Student: The target is a Nudix hydrolase domain-containing protein: MVKRFALGWVLSSVPQDDDPQAWIMVRNSQRGWELPGGWVEDGERPEEAALRELFEETGLLGRATHVHSDFFENGDLVRIVVGDEPSPIGWESSDHAIVEVGWCLEIPELQDWEESEIQRAIDHDWSVSEPLSSSS

The starting nanobody, numbered sequentially along its chain, is: QVQLVESGGGLVQAGGSLRLSCAASGINFDSYVMAWYRQDPGKQRALVARINVGGITNYDDSVKGRFTISRDNAKNTVHLQMNSLKPEDTAVYYCNAYFRFADGEYWGQGTQVTVSS

In silico complex, binder last:
């Protein structure tokens, strides 16, 4: 039985000037910089897991718009939009495993993740992913 | 069921070499950071060497130039080549697997390395 995980590709709904689109990353004390997320629990959908982990790790509340199943082996990538405005100043997490949260415009120095994995998410065409119902 | 099984420990004279092996089962090996830790008598486990999924290695300063970690993803194994062994390398050596996308860590049972003068 292989456990599944879900990670968030987290963007802001606040219009940005001509700057590249920022995304959220978290710095795990053991793994280094990574996308927010974690294991999908029993009875939980991947978008629910990604939203739950996002709140736990960053304090951000968002809306999931798309899920790309098996973006990673046994792992889903969830597109999430938050209402917060990106800022160059990071903040602390209430999750003891997370030492820093921040908005990124470029891939930071990684420890256990490969740059190509983040770049793949940056380049991903979300029109081929499963859209989710709006919460209206 | 996840298992990490170390082998290759034993008694060796100072200046000698040993090659530790760790066979992993029950995990998607390619997605784990592999490491060797050692535990000196009466002390906490300490990192000796680690190798991430992309093959990037890190070593404790006391073993740089003497120890080499490697992984074989086709065989689900990680190895520690230990050269120029010193009596202070005497310890129980543990294989460690750490999942890089979520919290998940596994340990082997350990293998004894004893370096005599």
């Amino acid at each position: 039985m292989v456990k599944r995980f879900a990670l968030g590709w987290v963007l802001s709904s606040v219009p940005q000037d001509d700057d590249p689109q920022a995304w959220i990353m978290v710095r795990n004390s053991q793994r280094g910089w990574e996308l927010p997320g974690g294991w999908v629990e029993d009875g939980e959908r991947p978008e629910e897991a990604a939203l739950r982990e996002l709140f736990e790790e960053t304090g951000l509340l968002g809306r999931a718009t798309h899920v790309h199943s098996d973006f990673f082996e046994n792992g889903d990538l969830v597109r999430i939009v938050v209402g917060d405005e990106p800022s160059p100043i990071g903040w602390e997490s209430s999750d003891h495993a997370i030492v820093e949260v921040g908005w990124c415009l470029e891939i930071p120095e990684l420890q256990d993740w490969e740059e190509s994995e983040i770049q793949r998410a940056i380049d991903h065409d979300w029109s081929v992913s499963e859209p989710l119902s709006s919460s209206s | 069921q996840v298992q990490l099984v170390e082998s290759g420990g034993g008694l060796v004279q100072a200046g000698g070499s040993l090659r530790l092996s760790c066979a992993a089962s029950g995990i998607n090996f390619d997605s784990y950071v592999m490491a060797w830790y050692r535990q000196d008598p009466g002390k906490q486990r300490a990192l000796v060497a680690r190798i991430n999924v992309g093959g990037i290695t890190n070593y404790d300063d006391s073993v740089k130039g003497r120890f080499t970690i490697s992984r074989d993803n086709a065989k689900n194994t990680v190895h520690l080549q230990m050269n120029s062994l010193k009596p202070e390398d005497t310890a129980v050596y543990y294989c460690n697997a750490y999942f890089r996308f979520a919290d998940g860590e596994y340990w082997g049972q350990g293998t004894q390395v004893t370096v005599s003068s």

Tutor: All the structures and binding effects here are computed predictions, with nothing measured.

Student: The first mutant changes the binder's Y to S at position 98 and R to S at position 100, in CDR3. Y98 hydrogen-bonds to target Q30 and R31, while R100 contacts target D112 and W113 and salt-bridges to E117. Keep, cut, or indifferent?

Tutor: Cut; predicted binding is far worse, and no reliable pose emerges. Serine is probably too short to replace these side chains.

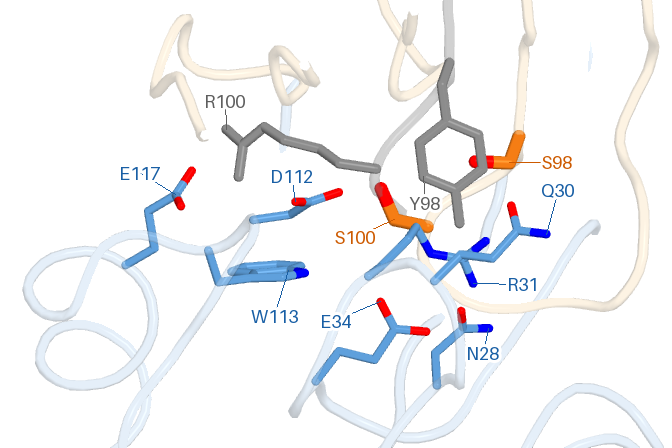
Y to S at position 98 and R to S at position 100, with old side chains gray, new ones orange, and target residues including Q30, R31 and E117 blue. Only one of the repeated predictions is pictured each time, with dashes for its possible hydrogen bonds; only those that persist from model to model count as bonds in the text.

Student: How would Y to R at position 98 and D to E at position 103 change engagement? Y98 lies against target Q30 and R31; D103 salt-bridges to target R31 and bonds through its backbone to W39.

Tutor: They strengthen predicted engagement, making this mutant the incumbent, the design later mutations build on. R98 contacts target Q30 and adds a salt bridge to D112, while E103 keeps the aspartate's contacts. The new charge pair may explain the gain, though neither mutation is tested alone.

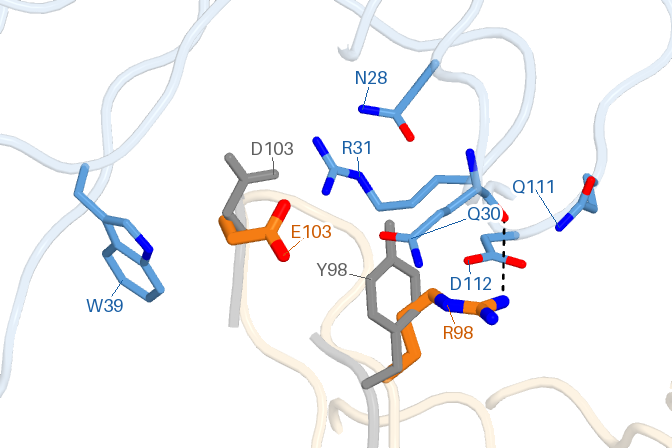
Y to R at position 98 and D to E at position 103, beside target Q30, R31, W39 and D112.

Student: What do V to H at position 33, F to V at position 101 and E to S at position 103 do to affinity? V33 touches target D112, F101 sits among target F5, F72, W113 and E117, and E103 pairs with target R31.

Tutor: They lower predicted affinity sharply, leaving the pose uncertain. Losing aromatic packing and a charge pair together is a plausible cause.

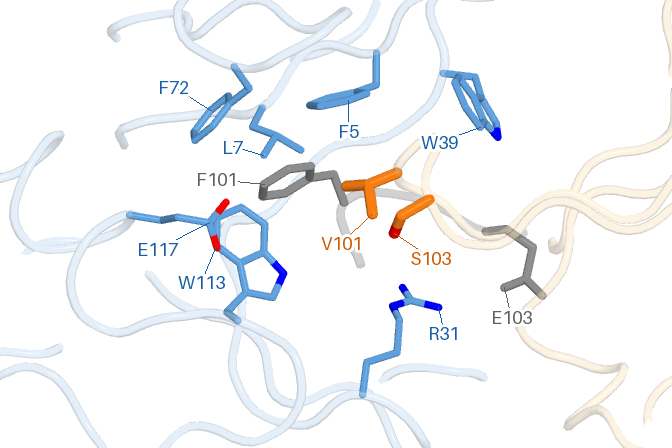
F to V at position 101 and E to S at position 103, near target F5, R31, F72 and W113.

Student: Give me a call on A to V at position 102 with E to F at position 103. A102 rests against target G38 and W39, and E103 contacts target R31 and W39.

Tutor: Cut; modelled binding worsens greatly, with no dependable placement. Valine may crowd a snug spot, and phenylalanine cannot form a salt bridge.

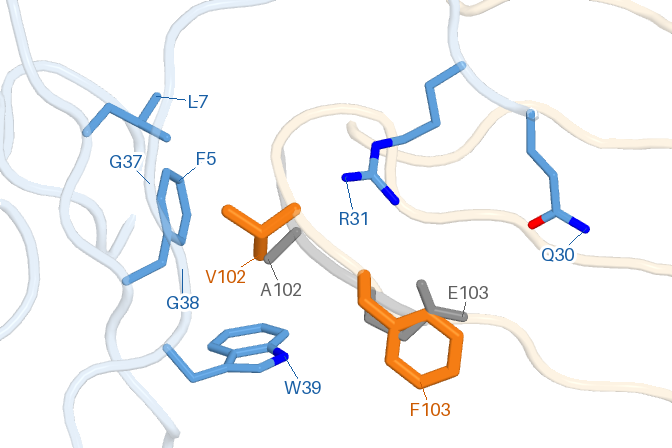
A to V at position 102 and E to F at position 103, near target R31, G38 and W39.

Student: How would A to S at position 102 alone change engagement, given that alanine's fit against target G38 and W39?

Tutor: It weakens predicted engagement. S102 still touches target W39 and bonds through its backbone to R31, but loses G38. A small nonpolar side chain seems to suit this spot better than a hydroxyl.

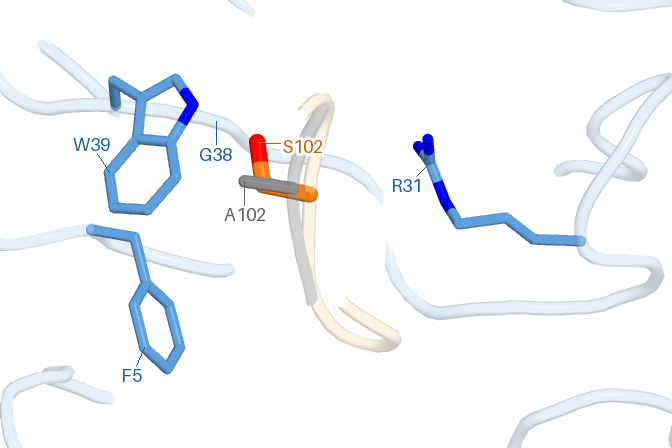
A to S at position 102, with target F5, R31, G38 and W39.

Student: What does N to R at position 52, in CDR2, do to affinity? N52 only grazes target E114.

Tutor: It raises predicted affinity, and this becomes the incumbent. R52 salt-bridges to target E114 and E115, lies against D112, and hydrogen-bonds to the backbone of Q111 and W113. Arginine's reach and positive charge appear well matched to this acidic stretch.

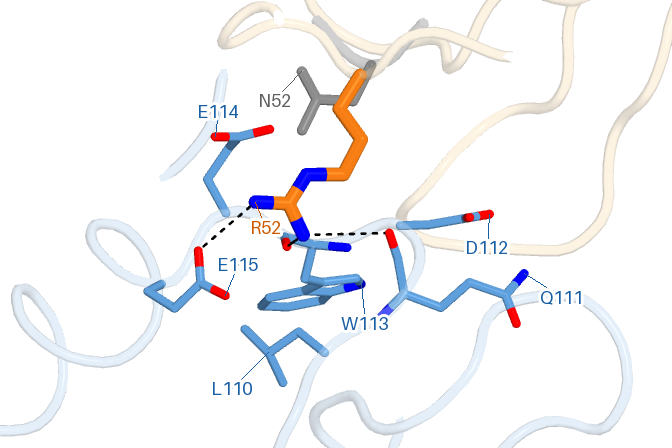
N to R at position 52, along target L110 through E115.

Student: Keep, cut, or indifferent on R to D at position 100? R100 touches target D112, bonds through its backbone to W113 and pairs with E117.

Tutor: Cut; predicted binding falls steeply, and the pose is unresolved. Aspartate puts a negative charge near target D112 and E117, probably turning attraction into repulsion.

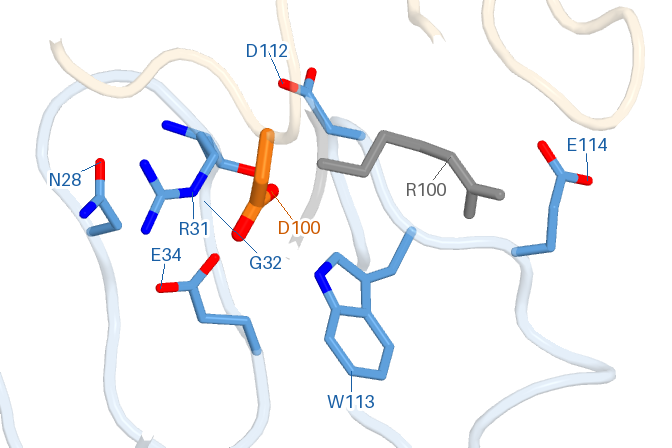
R to D at position 100, overlaid on the incumbent's pose near target R31, E34, D112 and W113.

Student: How would V to L at position 33, R to K at position 52 and F to W at position 99 change engagement? V33 touches target D112, R52 pairs with target E114 and E115, and F99 lies against target F5 and W39.

Tutor: They greatly weaken modelled engagement. L33 and W99 retain their packing, and W99 also reaches target E73. But K52 lacks the arginine's salt bridges, and binder R50 loses its own to target D112. Charge alone may not suffice at position 52, though the other mutations could share the blame.

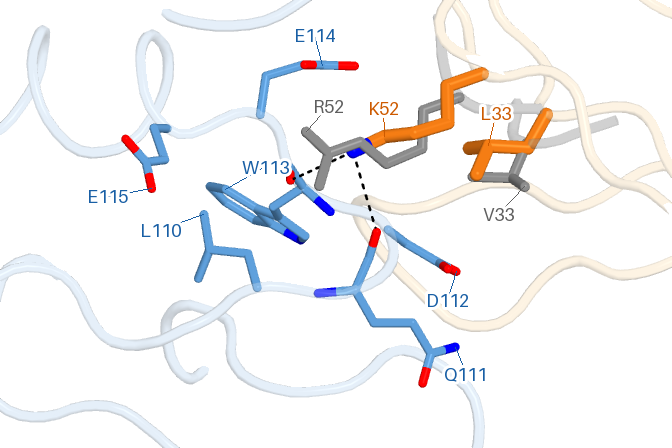
R to K at position 52 and V to L at position 33, near target D112, E114 and E115.

Student: What does E to W at position 103 do to affinity? E103 has a salt bridge to target R31 and a backbone hydrogen bond to W39.

Tutor: It lowers predicted affinity a great deal. The backbone bond survives, but the salt bridge goes, as does binder N28's packing against target E73. This single mutation suggests that the negative charge matters.

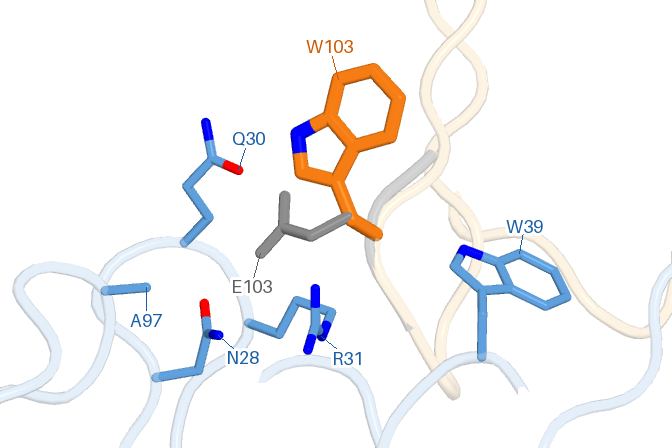
E to W at position 103, beside target Q30, R31 and W39.

Student: Give me a call on S to A at position 31, F to Y at position 101 and G to L at position 104. Binder S31 and G104 make no lasting contact, while F101 nestles among target F5, L7, F72, W113 and E117.

Tutor: Keep; predicted binding improves, and all three enter the incumbent. Y101 preserves the ring's packing and adds a hydrogen bond to target E117, L104 settles against target W39, and A31 still has no steady partner. The hydroxyl and the added hydrophobic contact are likely contributors, but their effects cannot be separated.

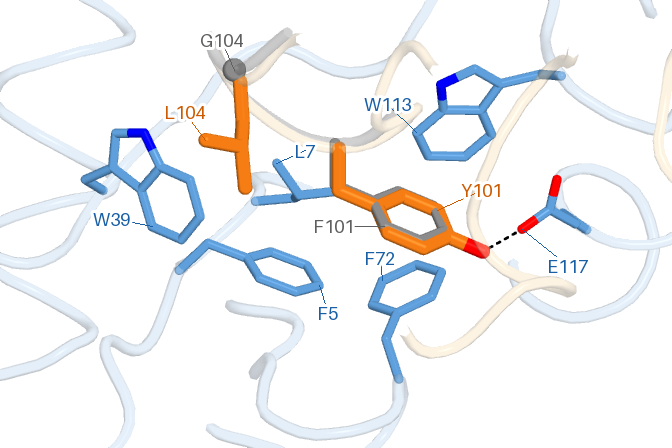
F to Y at position 101 and G to L at position 104, with target F5, W39, W113 and E117.

Student: How would N to V at position 28, R to S at position 98 and Y to H at position 101 change engagement? Binder N28 hydrogen-bonds to target E73, R98 contacts target Q30 and R31, and Y101 occupies the target's aromatic patch of F5, F72 and W113.

Tutor: Predicted engagement is much weaker, without a trustworthy pose. Valine has no hydrogen-bonding side chain, serine has little reach, and histidine is smaller and more polar, so any could contribute.

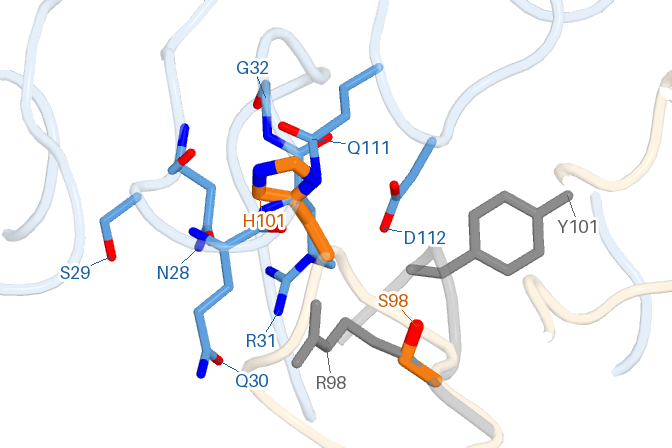
Y to H at position 101 and R to S at position 98, overlaid on the incumbent's pose near target Q30, R31 and D112.

Student: What do R to K at position 100, E to Y at position 103 and L to Y at position 104 do to affinity? R100 pairs with target E117, E103 pairs with target R31, and L104 touches target W39.

Tutor: They lower expected affinity sharply, and the binder has no clear placement. Removing the acid at position 103 may be enough to explain that, so lysine's own effect stays unknown.

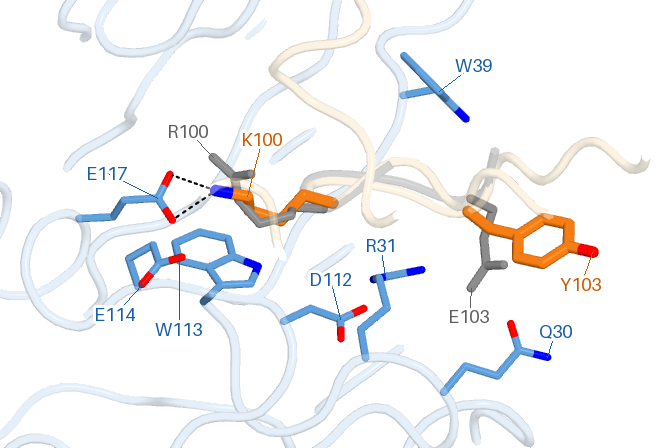
R to K at position 100 and E to Y at position 103, near target R31, W39, D112 and E117.

Student: Keep, cut, or indifferent on V to F at position 33, G to I at position 54 and L to Y at position 104? V33 meets target D112, G54's backbone bonds to target E114, and L104 meets target W39.

Tutor: Cut; computed binding is far poorer, with no convincing pose. Every mutation adds bulk, so crowding is a reasonable guess.

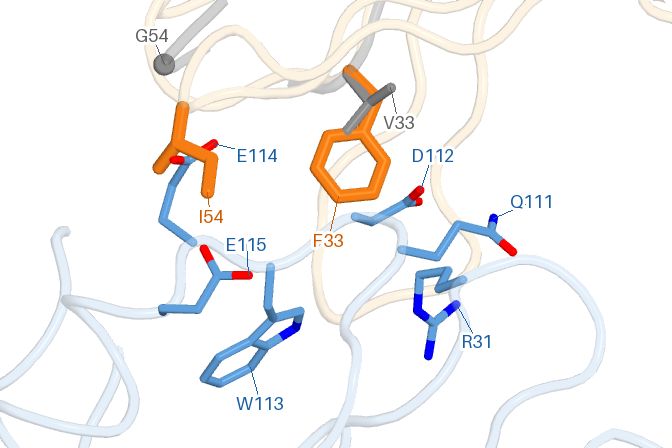
G to I at position 54 and V to F at position 33, overlaid on the incumbent's pose near target D112 and E114.

Student: How would V to I at position 53, R to E at position 100 and Y to P at position 101 change engagement? V53 touches target E114, while R100 and Y101 both contact target W113 and E117.

Tutor: They weaken predicted engagement severely, leaving the pose in doubt. Glutamate probably repels the target's acids, and proline removes the aromatic ring and may distort CDR3.

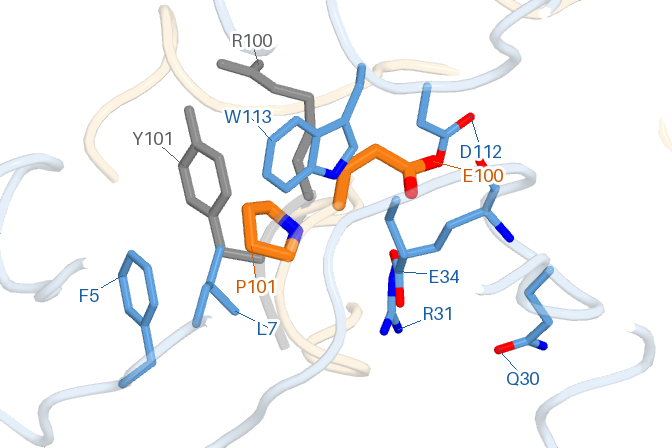
Y to P at position 101 and R to E at position 100, overlaid on the incumbent's pose near target F5, D112 and W113.

Student: What do V to H at position 53, Y to W at position 101 and A to W at position 102 do to affinity? V53 touches target E114, Y101 the aromatic patch, and A102 target G38 and W39.

Tutor: Predicted affinity drops a long way, and no pose is reliable. Adjacent tryptophans may be too large, especially where alanine sits.

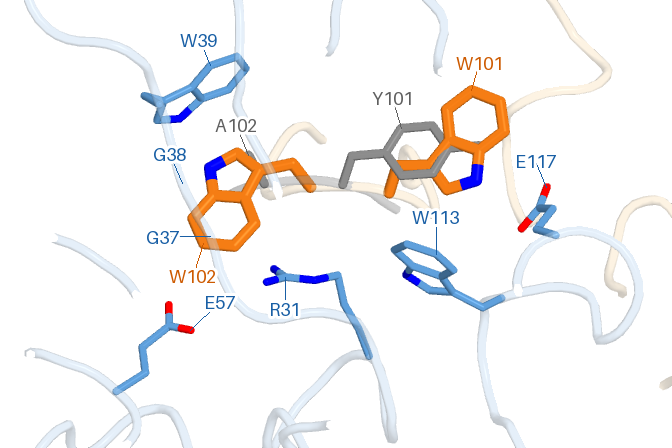
Y to W at position 101 and A to W at position 102, near target G38, W39, W113 and E117.

Student: Give me a call on R to N at position 100 with Y to H at position 101. R100 contacts target D112, W113 and E117; Y101 fills the aromatic patch and bonds to target E117.

Tutor: Cut; predicted binding is far worse. The binder shifts, with N100 against target L105 and H101 just brushing target D19, while R52 loses its salt bridge to target E114. This suggests that R100 and Y101 together anchor the pose.

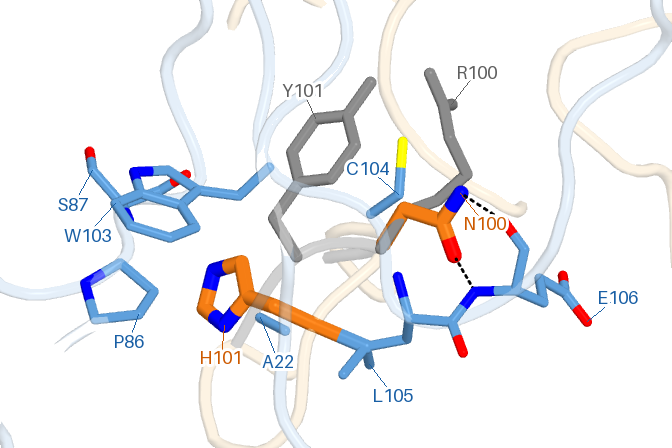
Y to H at position 101 and R to N at position 100, with the incumbent overlaid on the mutant's pose near target W103, L105 and E106.

Student: How would R to N at position 52 and A to V at position 102 change engagement? R52 pairs with target E114 and E115, and A102 rests on target G38 and W39.

Tutor: They greatly weaken modelled engagement. N52 hydrogen-bonds to target Q111 and E114 but cannot form salt bridges. V102 adds contact with target F5, while binder F99 loses target W39. Lost charge pairing and local crowding may both contribute.

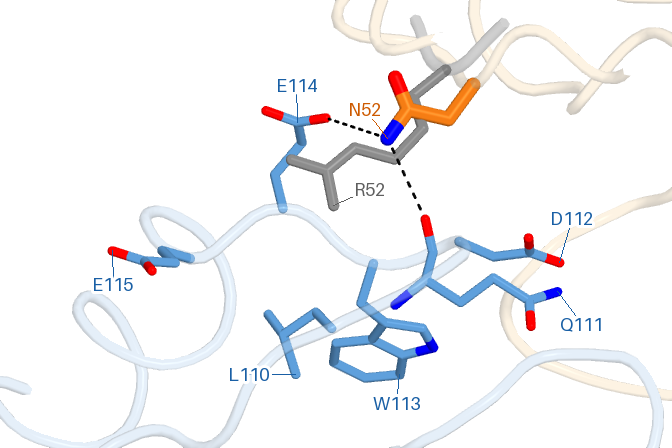
R to N at position 52, beside target Q111, E114 and E115.

Student: Which design is best overall, and what does this target want?

Tutor: The best carries S to A at position 31, N to R at position 52, Y to R at position 98, F to Y at position 101, D to E at position 103 and G to L at position 104. It has a confidently modelled interface and is predicted to bind far better than the start: QVQLVESGGGLVQAGGSLRLSCAASGINFDAYVMAWYRQDPGKQRALVARIRVGGITNYDDSVKGRFTISRDNAKNTVHLQMNSLKPEDTAVYYCNARFRYAELEYWGQGTQVTVSS

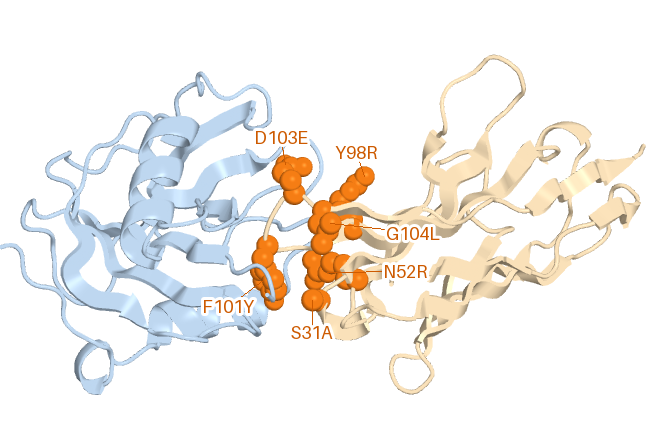
The whole final complex, with the target pale blue, the binder pale orange and side chains that differ from the start as orange spheres.

Tutor: The predictions favor arginine at binder positions 52 and 100, facing the target's acidic stretch from D112 to E117, and an acid at position 103 for target R31. They favor F99 against target F5 and W39, tyrosine or phenylalanine at position 101 in the aromatic patch, and a small alanine at position 102. Binder R98, beside target Q30 and R31, and L104, on target W39, also look useful, though each arrives with other mutations. They disfavor acid at position 100, losing the salt bridges at positions 52 and 103, and polarity or, less certainly, bulk at position 102.